# An antibody Fv against a phosphopantetheine-binding protein

The target was a phosphopantetheine-binding protein from Streptomycetaceae: MPEIPPTDAFSLERIRQDVADVLQIDPQELDDDELLVYQGMDSIRLMTLVQRWRDKGTEVTFVDLAGEATIKRWRDQLGTP

The starting binder was this antibody Fv: VH: QVQLQESGPGLVKPSETLSLTCTVSGFTGSRYNWHWVRQAPGKGLEWLGVINHRGRQLYNTPFTSRLTISVDTSKNQFSLKLSSVTAADTAVYYCARVDNPALEHWGQGTLVTVSS VL: EIVLTQSPDFQSVTPKEKVTITCRASQSISKLLHWYQQKPDQSPKLLIKHATTLESGIPSRFSGSGSGTDFTLTINSLEAEDAATYYCQQSLNLPYTFGQGTKLEIK

The two are predicted to dock like this:
Amino acid sequence: MPEIPPTDAFSLERIRQDVADVLQIDPQELDDDELLVYQGMDSIRLMTLVQRWRDKGTEVTFVDLAGEATIKRWRDQLGTP
Amino acid sequence: QVQLQESGPGLVKPSETLSLTCTVSGFTGSRYNWHWVRQAPGKGLEWLGVINHRGRQLYNTPFTSRLTISVDTSKNQFSLKLSSVTAADTAVYYCARVDNPALEHWGQGTLVTVSS
Amino acid sequence: EIVLTQSPDFQSVTPKEKVTITCRASQSISKLLHWYQQKPDQSPKLLIKHATTLESGIPSRFSGSGSGTDFTLTINSLEAEDAATYYCQQSLNLPYTFGQGTKLEIK
Repeated sequence: MPEIPPTDAFSLERIRQDVADVLQIDPQELDDDELLVYQGMDSIRLMTLVQRWRDKGTEVTFVDLAGEATIKRWRDQLGTP
Repeated sequence: QVQLQESGPGLVKPSETLSLTCTVSGFTGSRYNWHWVRQAPGKGLEWLGVINHRGRQLYNTPFTSRLTISVDTSKNQFSLKLSSVTAADTAVYYCARVDNPALEHWGQGTLVTVSS
Repeated sequence: EIVLTQSPDFQSVTPKEKVTITCRASQSISKLLHWYQQKPDQSPKLLIKHATTLESGIPSRFSGSGSGTDFTLTINSLEAEDAATYYCQQSLNLPYTFGQGTKLEIK
């Protein structure tokens, strides 16, 4: 009985915190609309983040998240209303 | 329309600091990524670094010890300083802006020659 | 660092011919590949973003294709003003990197 996975766990605040953790910065330093590559994200840190989300049951891949990556875009992709 | 214009000395002596300014017009936003790219005569394009609206600077690895990019928002300018230059730093230097992961706006470029 | 290798380095071409230029990435970059045109003594000009999207104001004779590691820029009917050097650039990771360039000259 699989249903649509819970999407409320991917609020902007949660995504911000998880990104900040991988980047080792204060989440208040992040910009939700700025490309993550300009905020210190790279493909290695992105893979780490994807694996953490997959370990928690999220069905997401590196390719799903790599293109034009911003926190706001990821909220829209992962936080389906 | 956003326009970018490089300025600075065209001749710099070896071991000194190359210093350039990019003046931005037609930009009124609060979010930006200002890039520097260079091109040695007859050679390809080399990305140097970026500064964003939060003051975060990211530099290409060979330049991390010599390069500083800064912004002066009150003057709509951002700057490049490259210390300890050699003849290998002779190039046309471009400032550029990214709007949607591509470098869509480029300045005209300014040649900097490093020579005695 | 992601290395982009273009082919050919140089091509002498005749007007009206179809021209193809390739760019190969050292790892998958999805569609985060962009093409630039640079004429002598000018700054680069963006032609195509995200591998296939033609930039506004660029003639429709230019097109791009590919995804992953192999990308192609095509000029379907070359015009004399297309003599230039063409560069690919990836935006997956910083540092941004460019291909070494492909110079097209008119025969």

Let's begin with the site. A target helix presented Val37, Tyr38 and Gln39, just after a loop carrying Leu35 and the acidic Asp31, Asp33 and Glu34. VH faced that loop, VL reached Ser43 and Gly67, and both chains met Tyr38 and Glu68.

Binder residues are labelled VH or VL, numbered sequentially along each chain, and unlabelled residues belong to the target. Every structure and every effect on binding came from a computational prediction, not from a measurement. Each candidate was built on and compared with the best design so far, which we'll call the reference.

## Around target Tyr38 and Ser43

We start in CDR-H2 with VH R56Y, which was predicted to be harmless but no improvement. The arginine had rested against Gln39 and hydrogen-bonded to its backbone. The tyrosine leaned on Tyr38 instead, while VH Leu58 lost contact with that ring. It looked like an even trade, and the starting design remained the reference.

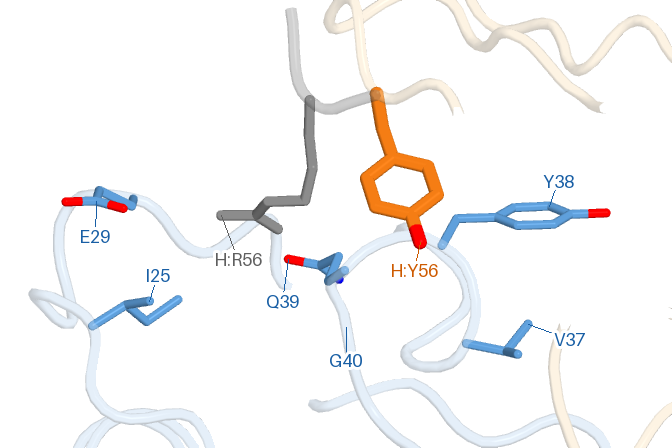
VH R56Y is shown near target Tyr38 and Gln39, with the old side chain gray, the new one orange and target residues blue. These views use one predicted model apiece and draw its polar contacts as dashes; some don't hold up in repeat predictions, and the text doesn't count them.

In the same loop, VH N52E was expected to reduce affinity. The asparagine had only grazed Tyr38, and the mutant could not be placed reliably. A longer side chain may have fitted poorly, especially one bringing negative charge toward an acidic surface.

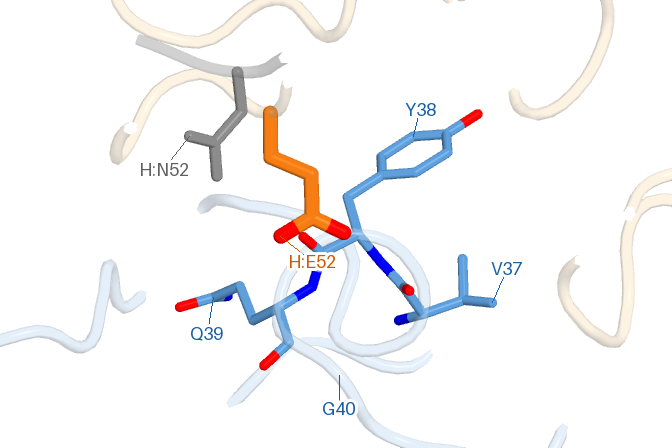
VH N52E is overlaid on the reference pose near target Tyr38 and Gln39.

VH R56N gave a predicted loss. No dependable structure showed what became of the arginine's hold on Gln39. Since tyrosine had been tolerated here, the problem was more plausibly asparagine's short reach than its lack of charge.

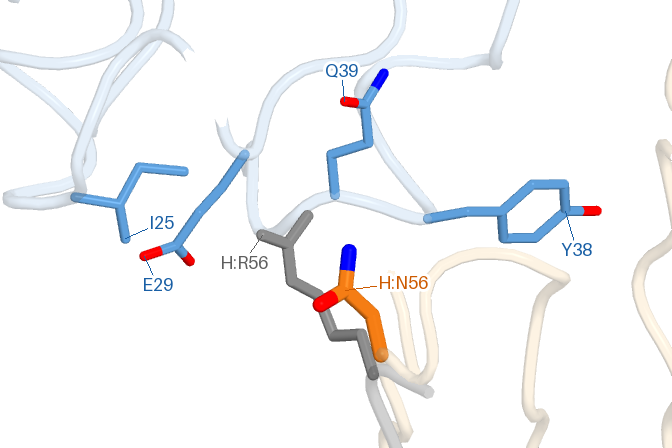
VH R56N is laid onto the reference pose beside target Tyr38 and Gln39.

Over in CDR-L3, the VL L94W candidate was predicted to bind worse. Leucine had made hydrophobic contact with Val37 and Tyr38. Tryptophan may have been too bulky for that spot, though its position was uncertain.

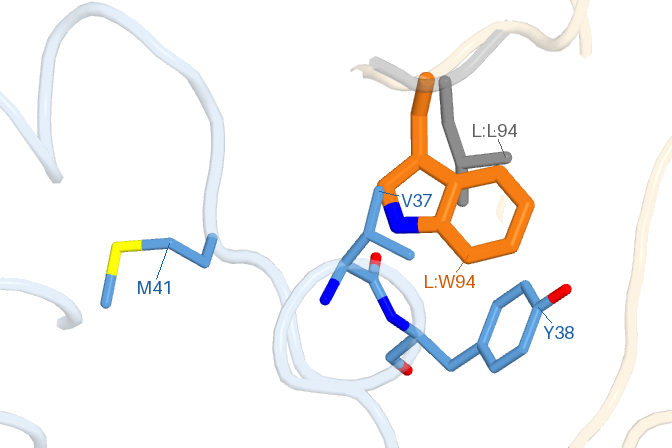
VL L94W is superimposed on the reference pose with target Val37, Tyr38 and Met41.

Next door, VL N93R was predicted to destabilize the complex. The asparagine had hydrogen-bonded to both the backbone and the side chain of Ser43, a job well suited to a short amide. The arginine candidate had no reliable pose, but its long side chain probably could not reproduce that geometry.

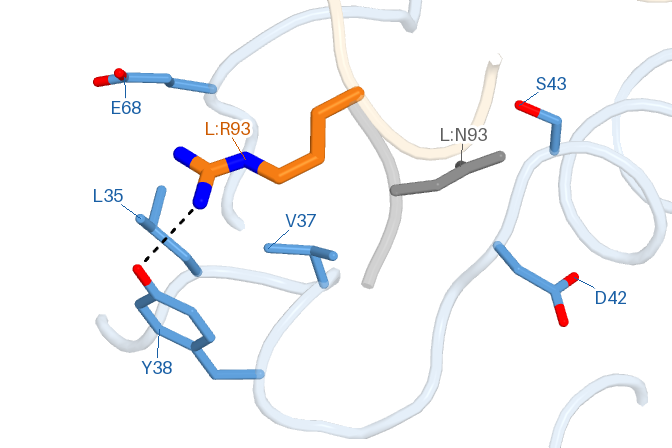
VL N93R appears with target residues including Asp42 and Ser43.

VH H35Y, in CDR-H1, was predicted to be harmful. Histidine had sat against Tyr38, so a larger ring might have crowded it. The mutant complex was too uncertain to confirm this.

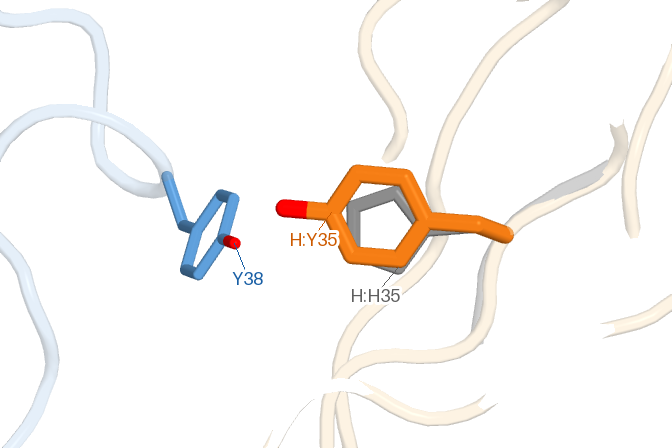
VH H35Y is overlaid on the reference pose beside target Tyr38.

VL N93Y was also expected to reduce affinity. No trustworthy pose emerged, but like arginine, tyrosine removed the amide that had engaged Ser43. We were still working from the starting design.

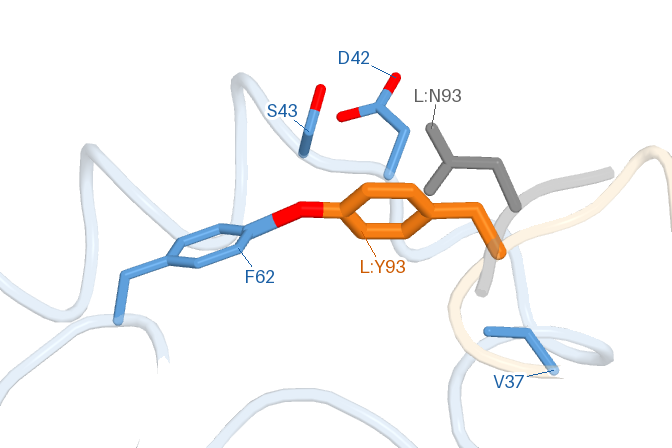
VL N93Y is shown with target Asp42, Ser43 and Phe62.

## Along the target from Glu34 to Ser43

VH N33R brought a large predicted gain. The asparagine in CDR-H1 had simply lain against Tyr38. Arginine kept that contact, extended to Glu34 and Leu35, and formed a salt bridge with Glu34. Its length and positive charge apparently suited the acidic loop, and this candidate became the reference.

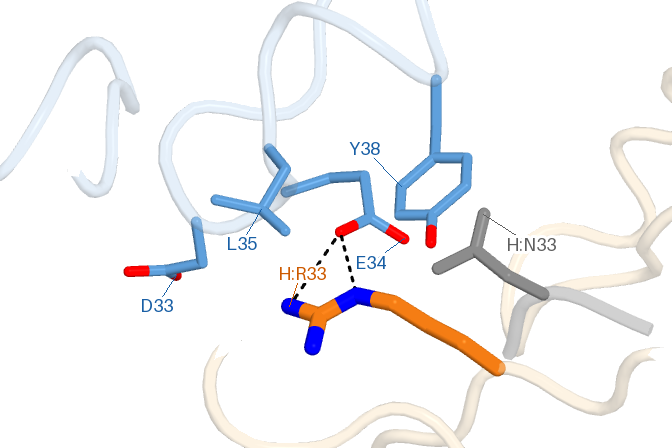
VH N33R is shown with target Asp33, Glu34, Leu35 and Tyr38.

On that background, VL N93V was predicted to bind far worse. The asparagine now touched Asp42 as well as bonding to Ser43. The mutant's placement was unresolved, but a valine side chain cannot form hydrogen bonds. With small, aromatic and charged replacements all disfavored, the amide itself seemed to matter.

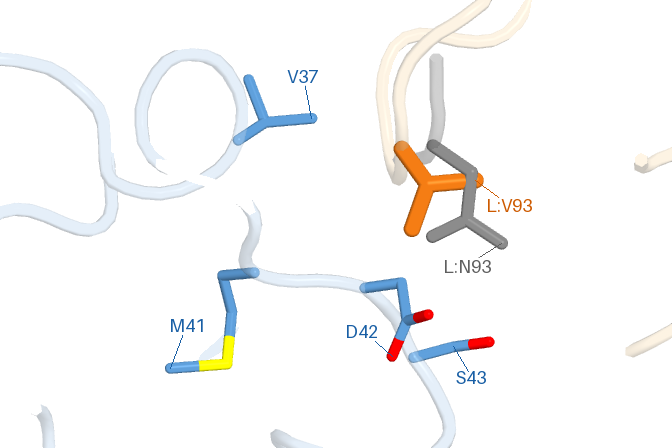
VL N93V is laid onto the reference pose near target Asp42 and Ser43.

VH N52Y was predicted to be very harmful. In this reference, VH Asn52 hydrogen-bonded to Glu34, whereas the tyrosine candidate gave no credible pose. Like glutamate earlier, tyrosine may have been too large for a position suited to a short polar group.

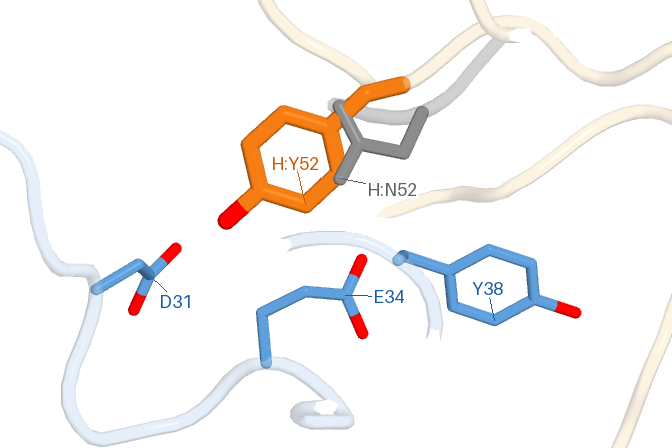
VH N52Y is superimposed on the reference pose with target Asp31, Glu34 and Tyr38.

## The target loop from Ala66 to Glu68

Now we turn to CDR-H3, where VH P101T was predicted to be helpful. Proline and threonine both rested against Glu68, so the contacts did not explain the difference. Threonine may have freed the backbone or offered the glutamate a more polar neighbor. The mutation joined VH N33R in the reference.

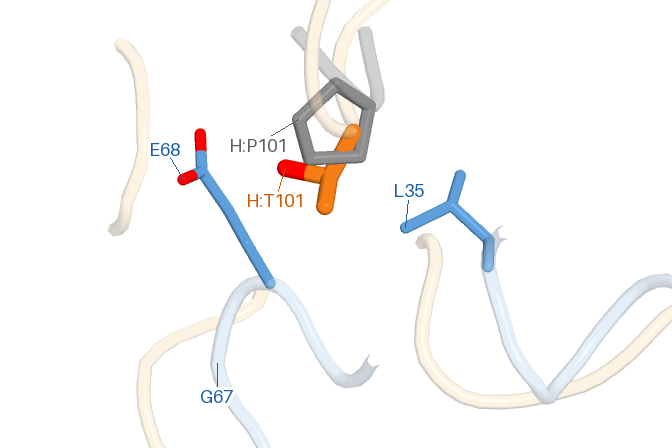
VH P101T appears with target Leu35, Gly67 and Glu68.

VL L32Y, in CDR-L1, was expected to reduce affinity sharply. Tyrosine kept leucine's contact with Ala66 and Gly67 and added hydrogen bonds to their backbones, while VL His50 gained one to Glu68. But notice what happened at Ser43: it lost its hydrogen bond from VL Gln27 and its contact with VL Leu92. Perhaps the larger ring shifted VL, at a cost that outweighed the new bonds.

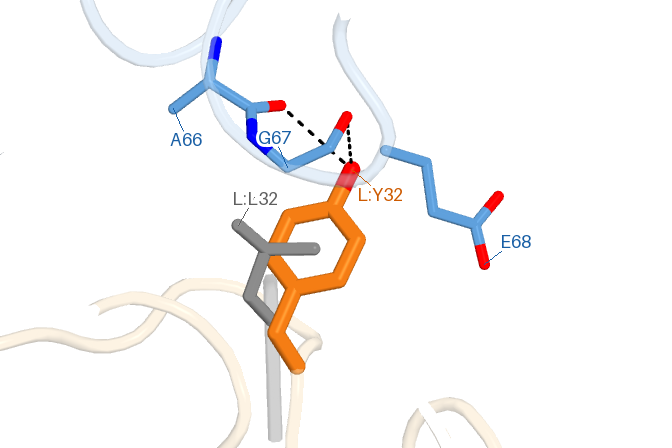
VL L32Y is shown beside target Ala66, Gly67 and Glu68.

With VH T101G came a large predicted loss. Glycine removed the side chain that had met Glu68 and may have left the loop too flexible, although no reliable structure was available to check.

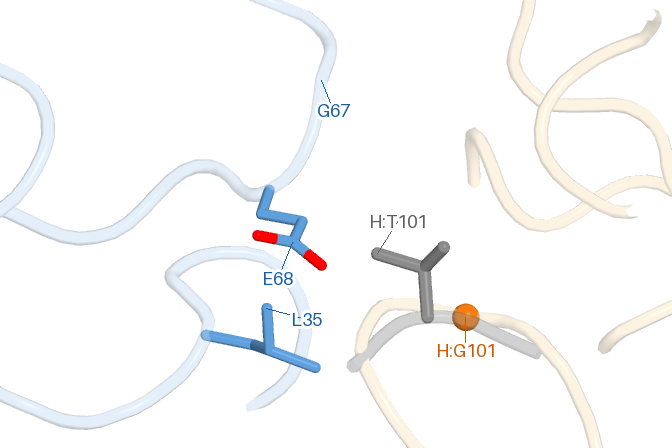
VH T101G is overlaid on the reference pose near target Leu35, Gly67 and Glu68.

One residue earlier, VH N100Y was predicted to destabilize the complex severely. The asparagine had also lain against Glu68. Where the tyrosine would sit was unclear, so crowding was only a possible explanation.

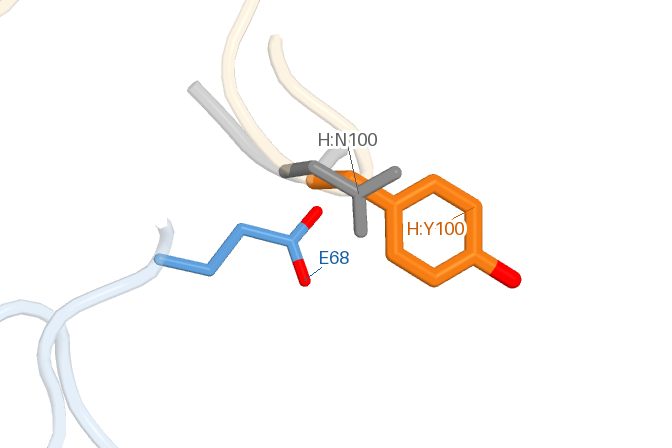
VH N100Y is laid onto the reference pose beside target Glu68.

The VH T101L candidate was predicted to bind much worse. It yielded no dependable pose to compare with threonine's contact on Glu68. Taken together, proline, threonine, glycine and leucine suggested that this position needed a side chain, but a compact and preferably polar one.

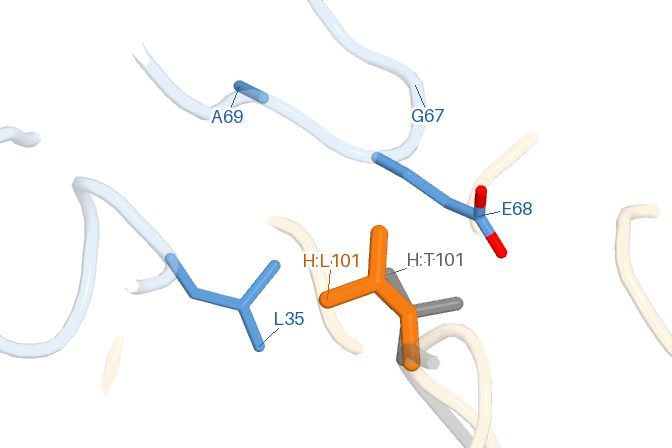
VH T101L is superimposed on the reference pose with target Leu35, Glu68 and Ala69.

## The VH surface facing target Tyr38

Back in CDR-H2, VH L58I left predicted binding essentially unchanged. Isoleucine lay against Tyr38 just as leucine had, as one might expect from hydrophobic residues of equal size. The reference kept its leucine.

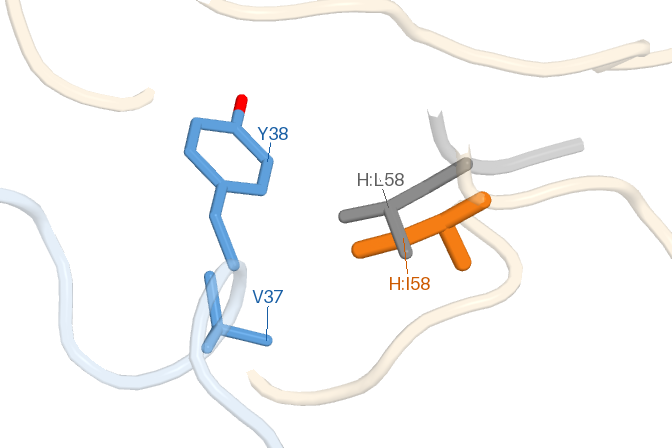
VH L58I appears with target Val37 and Tyr38.

VH V98T, in CDR-H3, was expected to enhance affinity. Valine had only brushed Leu35 and Tyr38. Threonine, similar in shape but carrying a hydroxyl, hydrogen-bonded to Tyr38. The backbone of VH Asn100 also gained a hydrogen bond to Tyr38, and VH Thr101 now bonded to Glu68 through both backbone and side chain.

In exchange, VH His35 lost its hydrogen bond to Tyr38, VH Arg56 lost one to that residue's backbone, and VL Leu32 left Ala66. Better anchoring of CDR-H3 probably outweighed these losses, and the mutation was kept.

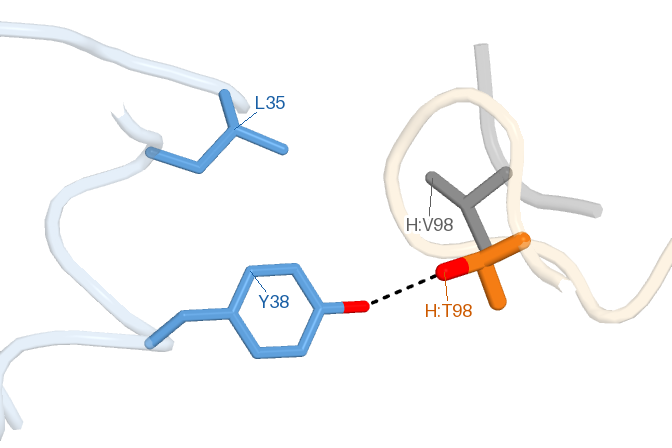
VH V98T is shown with target Leu35 and Tyr38.

## The whole interface

The best design overall carried VH N33R + VH P101T + VH V98T. Its interface was modelled with confidence, and it was predicted to bind far better than the start.

Here is its sequence: VH: QVQLQESGPGLVKPSETLSLTCTVSGFTGSRYRWHWVRQAPGKGLEWLGVINHRGRQLYNTPFTSRLTISVDTSKNQFSLKLSSVTAADTAVYYCARTDNTALEHWGQGTLVTVSS VL: EIVLTQSPDFQSVTPKEKVTITCRASQSISKLLHWYQQKPDQSPKLLIKHATTLESGIPSRFSGSGSGTDFTLTINSLEAEDAATYYCQQSLNLPYTFGQGTKLEIK

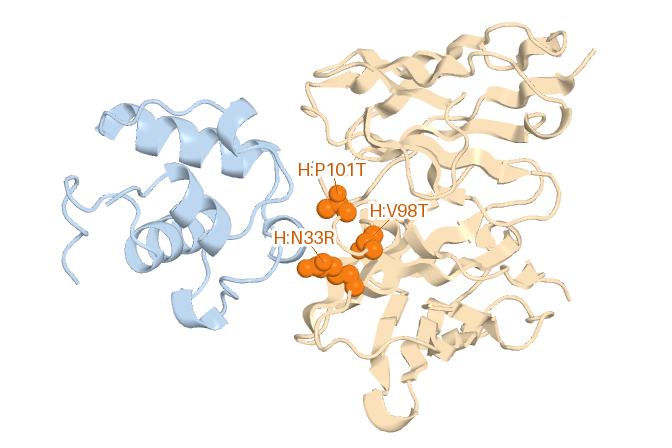
The final complex is shown with the target pale blue, the binder pale orange and the side chains that differ from the start as orange spheres.

So what did this target want from a binder? The predictions favored surrounding Tyr38 with packing from VH Arg33, VH His35, VH Val50 and VH Leu58, and with hydrogen bonds from VH Thr98, VL Tyr96 and the VH Asn100 backbone. Isoleucine served equally at VH position 58, as did tyrosine in place of VH Arg56.

Opposite the acidic loop, they favored positive charge, most clearly VH Arg33 paired with Glu34 and supported by the short amide of VH Asn52. VH Arg31 and VH Arg54 also formed salt bridges with that loop, though neither was varied. Elsewhere they favored compact polar residues: VL Asn93 at Ser43, and VH Asn100 and VH Thr101 at Glu68.

The predictions argued against replacing those asparagines, putting glycine or leucine at VH position 101, or shortening VH Arg56 to asparagine. They also disfavored larger aromatic rings in place of VH His35, VL Leu32 or VL Leu94, even where the ring added local hydrogen bonds.